# An antibody Fv against the CBM20 domain of GPCPD1

The starting design was an antibody Fv modelled against the CBM20 domain of human glycerophosphocholine phosphodiesterase GPCPD1.

Target: MTPSQVAFEIRGTLLPGEVFAICGSCDALGNWNPQNAVALLPENDTGESMLWKATIVLSRGVSVQYRYFKGYFLEPKTIGGPCQVIVHKWETHLQPRSITPLESEIIIDDGQFGI

Starting design: VH: EVQLVESGGGLVQPGGSLRLSCAASGFTFSFFNMNWVRQAPGKGLEWVGEIKTRLNSYTTHYAESVKGRFTISRDDSKNSLYLQMNSLKTEDTAVYYCARDEHLTIGGTVTRNALDPWGQGTTVTVSS VL: DIVMTQTPLSLSVTPGQPASISCKSSQSLVYYYRKTFLNWVLQKPGQSPQRLIYEASNRFSGVPDRFSGSGSGTDFTLKISRVEAEDVGVYYCMQVRRGVTFGQGTKLEIK

Folding the sequences together gives this model.
């Protein structure tokens, strides 16, 4: 696999304790299973940032479809185990977002959640 | 094989300058944040600072003890990390290690957030 | 800044006996995704630091199963079920939630 490091960026509003997450058509994005989605981090670790980011390694030249959702990543039942994911709201675009990464390192500014 | 090799250490007088290098091989260097950590003789480990990737604007952060005197830089085309040390003090005497911030996302999970690997270290002695 | 405090700072252990090292952080190391940003490293005499445990309780590949990590939030423990001669060195806990901060280290020696 020829790798591409892709930074996904999105903005929006959240309920207290919510995070943005990304889920999509490849292993790195959880194969559309929200339990395997990638949670985004806010630019400021206090959670006051409007900008949320995740950096994910994808296969270069391979088309990937994805959507964001808002939700909660709950504490694992055991230390080191997987987080439990509760989906509050998916993006509802008619078509998923799509990229084909063509460079070694790329930033995808996806703007506002849901738009 | 994943490797980090530090170089550039030596003896320098207080107030002097020194530049350390860390050569990386066996992985895609540009994908990872990098760190410098030091250890004074007979003392514990002390974080010096970090530099992030190009996707994070090469942002740097420093321990308070070195801020304003040390500068971390990287050259992704040469797989190299650098530490420029200015206005050196005797308390800067230490073995300096570079370390990779192993932060991977696999299958929707952050797999690790750890320093791995570490280099062998290079010794800086600041003495009159 | 997150301060890491280790106890004890020195241990002398008869081979085959257990050892336990405590690490306390001044702030919670549980951050977004409910992950714990606490690692353990070992520095054997004359060597660079080497990895042992990540996310408080997960052993790196090649680490013997006599090493175990536990704890959450601010209180963490590294245990060695049966100390062997090769385990001598200085053990550090370290947080990676906000920058990197190390504990003072715990020197393990054989009686």

Structures and outcomes alike were computed, not measured. HC and LC mark the binder's heavy and light chains, each numbered sequentially.

HC F31 and L55 lay against the target's terminal strands, while HC S30 and R54 bonded to target E105. LC Y32 and Y33 packed around target L41, and LC R98 paired with target D45.

## HC N56D

HC N56, in CDR-H2, hydrogen-bonded to target K53. With aspartate there, the candidate ranked slightly above the starting design in predicted binding and was carried forward. The hydrogen bond became a salt bridge, probably helping by complementing the lysine's charge without adding bulk.

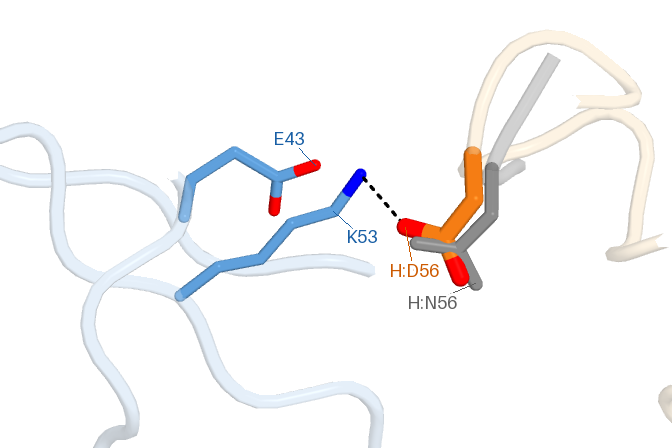
HC N56D near target E43 and K53, with the old side chain gray, the new one orange and target residues blue. Here and below, any dashes link polar atoms that lie close in one sampled model; the description keeps to bonds found in a majority of the models.

## HC R54F, D56V and G108K

HC R54 and D56 formed salt bridges with target E105 and K53, while HC G108 grazed target N36 and V38. With these substitutions in place, the candidate was predicted to fall far short of the best design so far. No reliable pose emerged. Losing both salt-bridging side chains was a plausible cause, although the added lysine could have contributed.

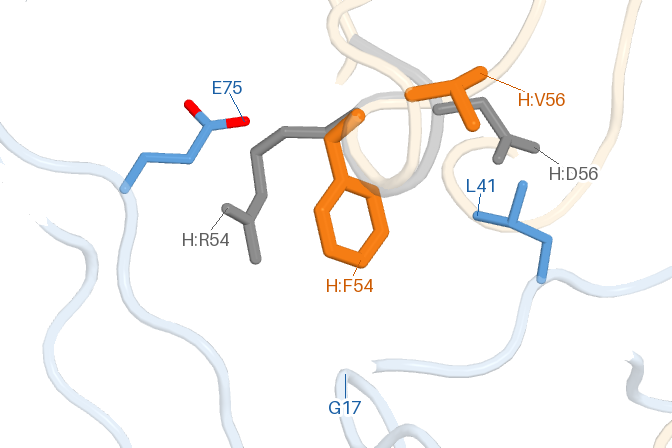
HC R54F and D56V, with the old binder laid onto the new pose near target G17, L41 and E75.

## HC T28I

HC T28, in CDR-H1, had no consistent target contact. Isoleucine was a winner for predicted binding and was kept. It packed against target P3, suggesting that a larger nonpolar side chain could reach the proline ring.

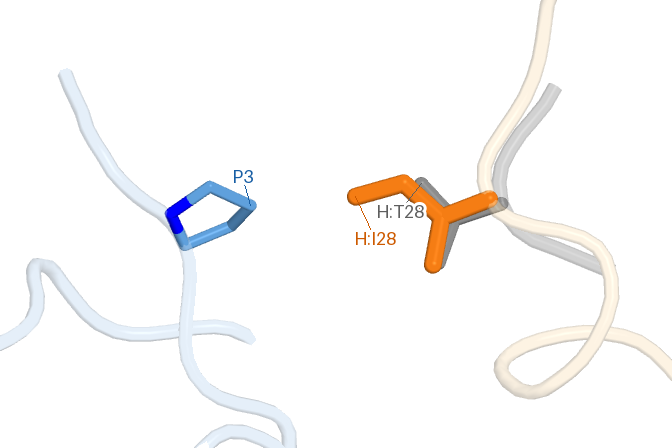
HC T28I beside target P3.

## HC L104Q

HC L104, in CDR-H3, lacked a steady target partner. Glutamine appeared to leave predicted binding unchanged and was not adopted. It found no partner either, which may explain the indifference, although the pose shifted.

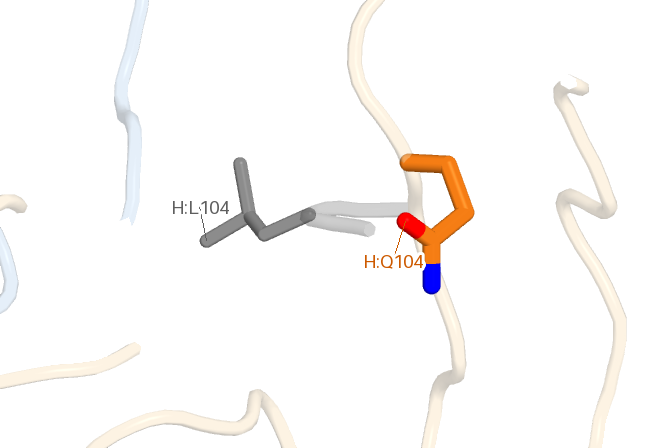
HC L104Q, with the old binder laid onto the new pose.

## HC D56N, D101L and G107N

HC D56 paired with target K53, HC D101 had no regular contact, and HC G107 brushed target A28. Built from the best design so far, this candidate was the weaker predicted binder. HC N56 scarcely reached the lysine, HC L101 remained unengaged, and HC N107 made only glancing contacts. The lost salt bridge probably contributed, though the substitutions' effects could not be separated.

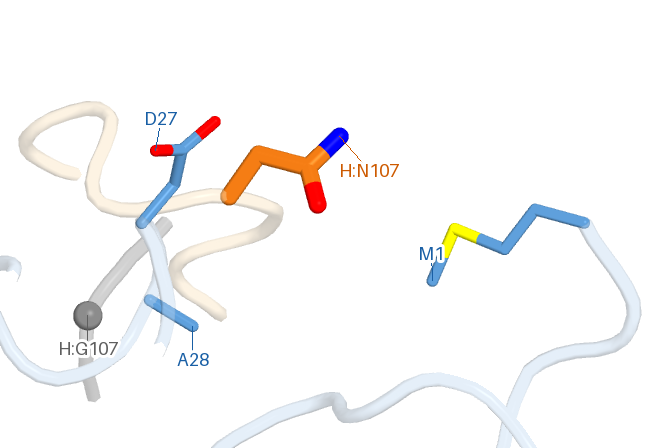
HC G107N, with the old binder laid onto the new pose near target M1, D27 and A28.

## HC I28M, F31N and L55W

HC I28 touched target P3, and HC F31 covered target P3, S4, Q5, V57 and E105. HC L55 lay against target Q5, A7 and E105 through I107. In this candidate, the modelled association was far weaker than in the best design so far, and the binder could not be placed reliably. Removing a broad aromatic contact while enlarging the leucine may have spoiled the fit.

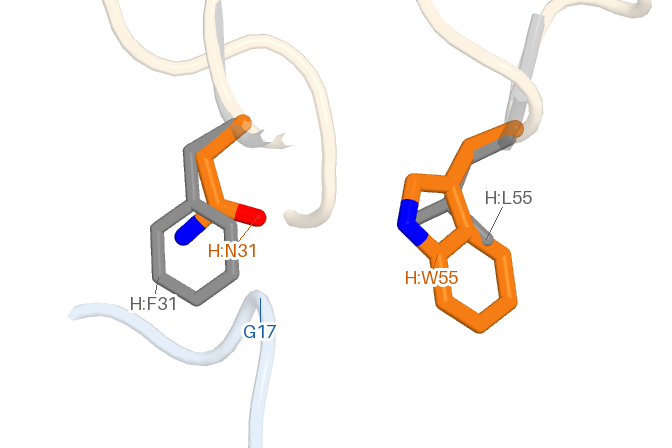
HC L55W and F31N, with the old binder laid onto the new pose near target G17.

## LC Y32V

LC Y32, in CDR-L1, rested on target V19, L41 and P42. With valine, the candidate ranked alongside the best design so far in predicted binding and was not retained. Valine preserved those contacts and added target W52, so this nonpolar patch apparently did not require a ring.

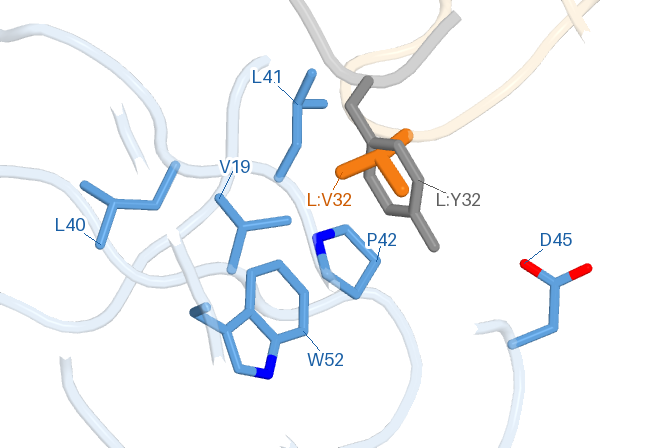
LC Y32V among target V19, L41, P42 and W52.

## LC Y32F, R34G and A56V

LC Y32 occupied that same patch, LC R34 lay against target L74, E75 and C83, and LC A56, in CDR-L2, had no stable contact. With all three substitutions in place, the candidate outperformed the best design so far in predicted binding, and all were carried forward.

LC F32 packed along target L41, P42 and D45 through G47, LC G34 only skimmed target E75 and P76, and LC V56 reached target I79. New nonpolar packing and a more flexible loop may both have helped, but no substitution could be credited alone.

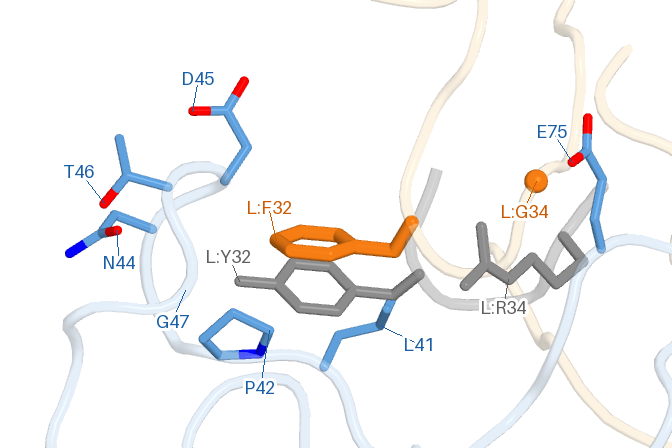
LC Y32F and R34G near target L41, P42, D45 and E75.

## HC I106L

HC I106, in CDR-H3, packed against target A39 and shared a backbone hydrogen bond with it. Leucine was a loser for predicted binding. It touched target A39 and L41, but the hydrogen bond was gone. Moving the side chain's branch point may have disturbed the backbone alignment.

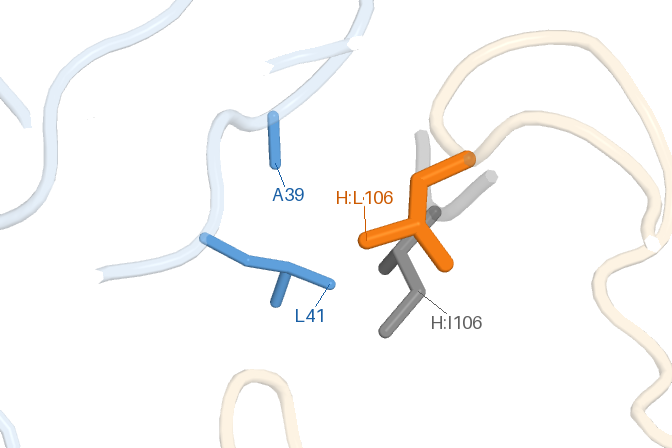
HC I106L beside target A39 and L41.

## HC G107N

HC G107 now lightly touched target A37 and V38. Asparagine appeared to impair predicted binding. It packed against target V38, while contacts with target A7 and I79 disappeared elsewhere. Accommodating a side chain here may have altered how the binder sat.

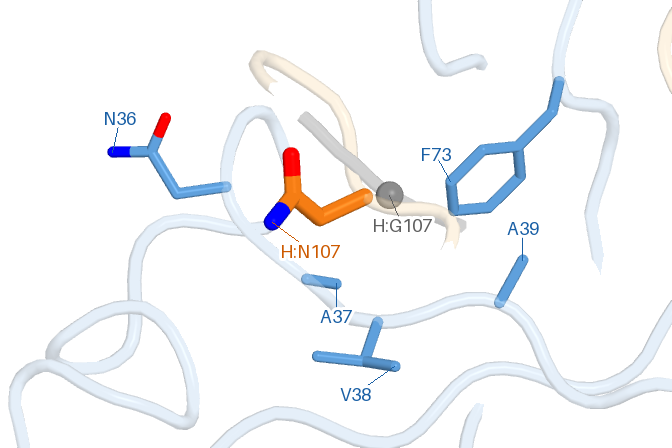
HC G107N near target N36, A37, V38 and A39.

## HC L104F and G107N with LC F32Y

HC L104 by now rested on target L41, HC G107 grazed target A37 and V38, and LC F32 lined the target loop from L41 to G47. Derived from the best design so far, this candidate was predicted to be neither stronger nor weaker and was set aside.

HC F104 had no steady contact, HC N107 met target P82, and LC Y32 hydrogen-bonded to the backbone of target D45 and G47. The accompanying substitutions apparently offset the asparagine's cost.

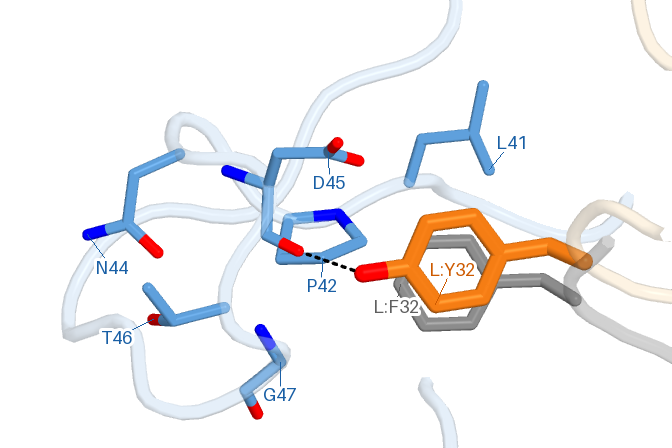
LC F32Y near target L41, P42, D45 and G47.

## HC H103T and G108E with LC G34H

HC H103 touched target T55, HC G108 shared a backbone hydrogen bond with target A37, and LC G34 skimmed target E75 and P76. In this candidate, computed binding was about as strong as in the best design so far, which stayed in place.

HC T103 lost its contact, and HC E108 traded the hydrogen bond for packing against target N36. LC H34 lay along target L74 through P76 and bonded to the backbone of target F73 and E75. Gains and losses may have cancelled.

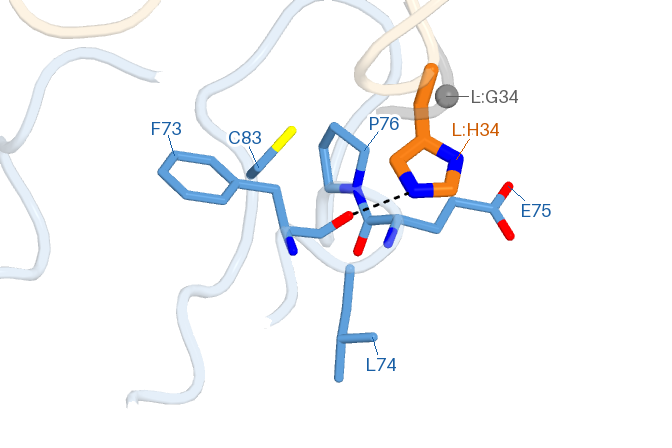
LC G34H beside target F73, L74, E75 and P76.

## HC G107V with LC K35H and R98K

HC G107 brushed target A37 and V38, LC K35 hydrogen-bonded to the backbone of target G81, and LC R98 paired with target D45. With these substitutions, the candidate ranked below the best design so far in predicted binding. LC K98 kept the salt bridge, LC H35 disengaged, and HC V107 packed against target V38. Replacing the glycine was again a suspect, though not isolated here.

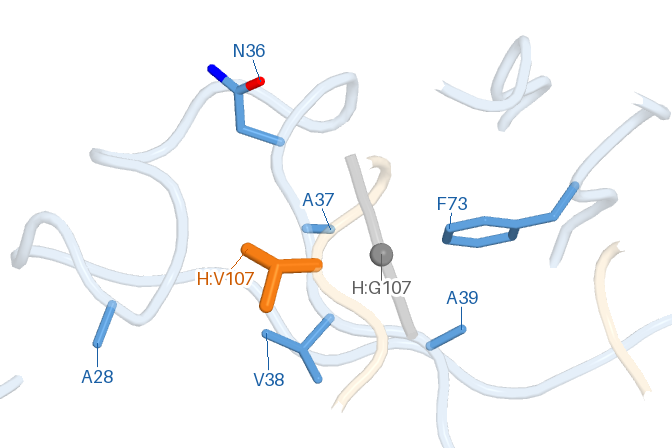
HC G107V near target A37, V38 and A39.

## HC H103I

HC H103 lay against target T55. With isoleucine in place, the candidate matched the best design so far in predicted binding and was not kept. Isoleucine made no lasting contact, but HC G108 gained a backbone hydrogen bond to target A39, perhaps in compensation. Contacts with target I79 also vanished, suggesting that they were dispensable.

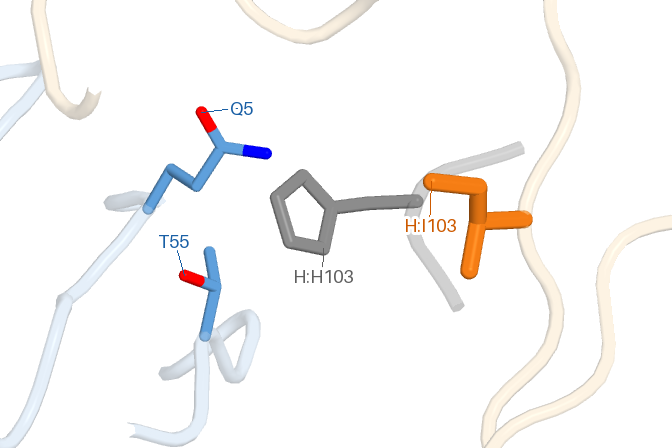
HC H103I near target Q5 and T55.

## LC K35V

LC K35 hydrogen-bonded to the backbone of target G81. Valine was neutral for predicted binding and was not adopted. It found no steady partner, implying that the lysine's hydrogen bond contributed little.

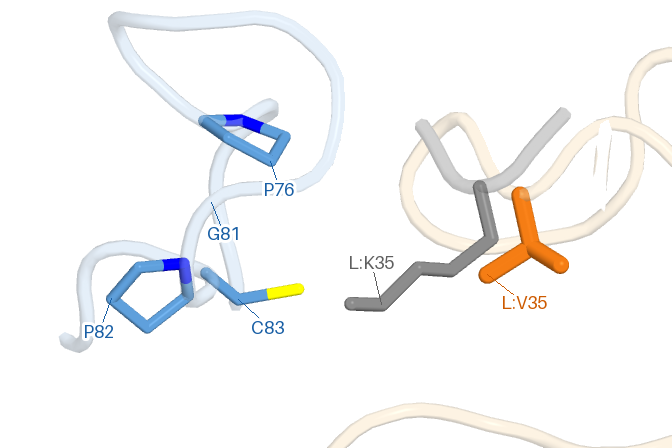
LC K35V near target P76, G81, P82 and C83.

## HC I28M

HC I28 rested on target P3. Methionine appeared to weaken predicted binding. It still touched the proline, so the local contacts did not explain the result. Its flexible chain may have fitted less snugly than branched isoleucine.

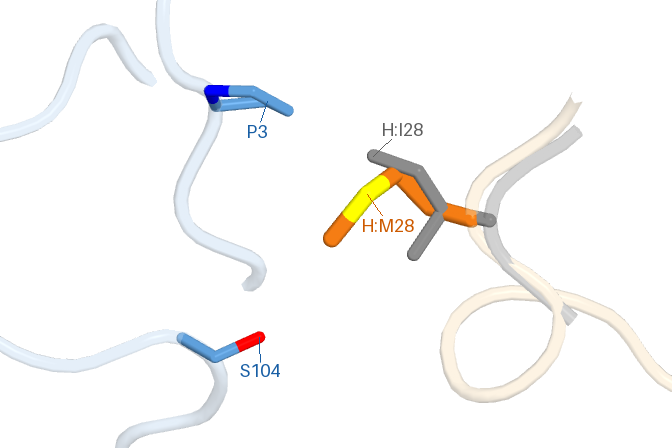
HC I28M beside target P3 and S104.

## LC Y33W

LC Y33 sat among target V19, A39, L41 and F73 and hydrogen-bonded to the backbone of target L40. The tryptophan candidate, built from the best design so far, was the weaker predicted binder. The pose shifted, and LC W33 instead lay along target F73 through E75, sharing a backbone hydrogen bond with F73. The larger ring, lacking a hydroxyl, probably could not reproduce tyrosine's fit.

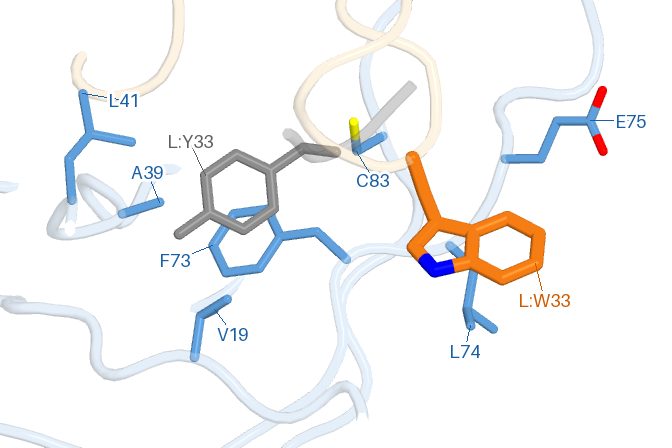
LC Y33W among target V19, A39, L41, F73, L74 and E75.

## The final design and what the target favored

The best design overall combined HC T28I and N56D with LC Y32F, R34G and A56V. Its predicted binding was far better than that of the starting design, and its interface was modelled with confidence.

Final design: VH: EVQLVESGGGLVQPGGSLRLSCAASGFIFSFFNMNWVRQAPGKGLEWVGEIKTRLDSYTTHYAESVKGRFTISRDDSKNSLYLQMNSLKTEDTAVYYCARDEHLTIGGTVTRNALDPWGQGTTVTVSS VL: DIVMTQTPLSLSVTPGQPASISCKSSQSLVYFYGKTFLNWVLQKPGQSPQRLIYEVSNRFSGVPDRFSGSGSGTDFTLKISRVEAEDVGVYYCMQVRRGVTFGQGTKLEIK

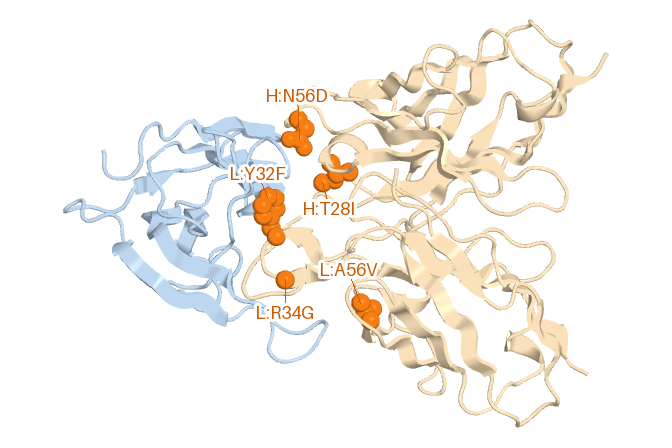
The final complex, with the target pale blue, the binder pale orange and side chains that differ from the start as orange spheres.

On the heavy chain, the predictions favored branched, nonpolar HC I28 against target P3 and acidic HC D56 opposite target K53. They also supported keeping hydrophobic HC F31 and L55 on the terminal strands and basic HC R54 at target E105, although these were changed only in groups. Beside target A37 through A39, they preferred isoleucine at HC 106 and glycine at HC 107.

On the light chain, they favored tyrosine at LC 33, combining packing with a hydrogen bond, and the combination of LC F32, G34 and V56. LC 32 accepted either an aromatic ring or valine, and either arginine or lysine at LC 98 could pair with target D45. HC 103, HC 104 and LC 35 tolerated the substitutions tried.

The predictions argued against stripping the CDR-H2 charges, adding a side chain at HC 107 or enlarging LC Y33. Even conservative exchanges at HC I28 and I106 weakened modelled binding, suggesting that shape mattered there as well as hydrophobicity.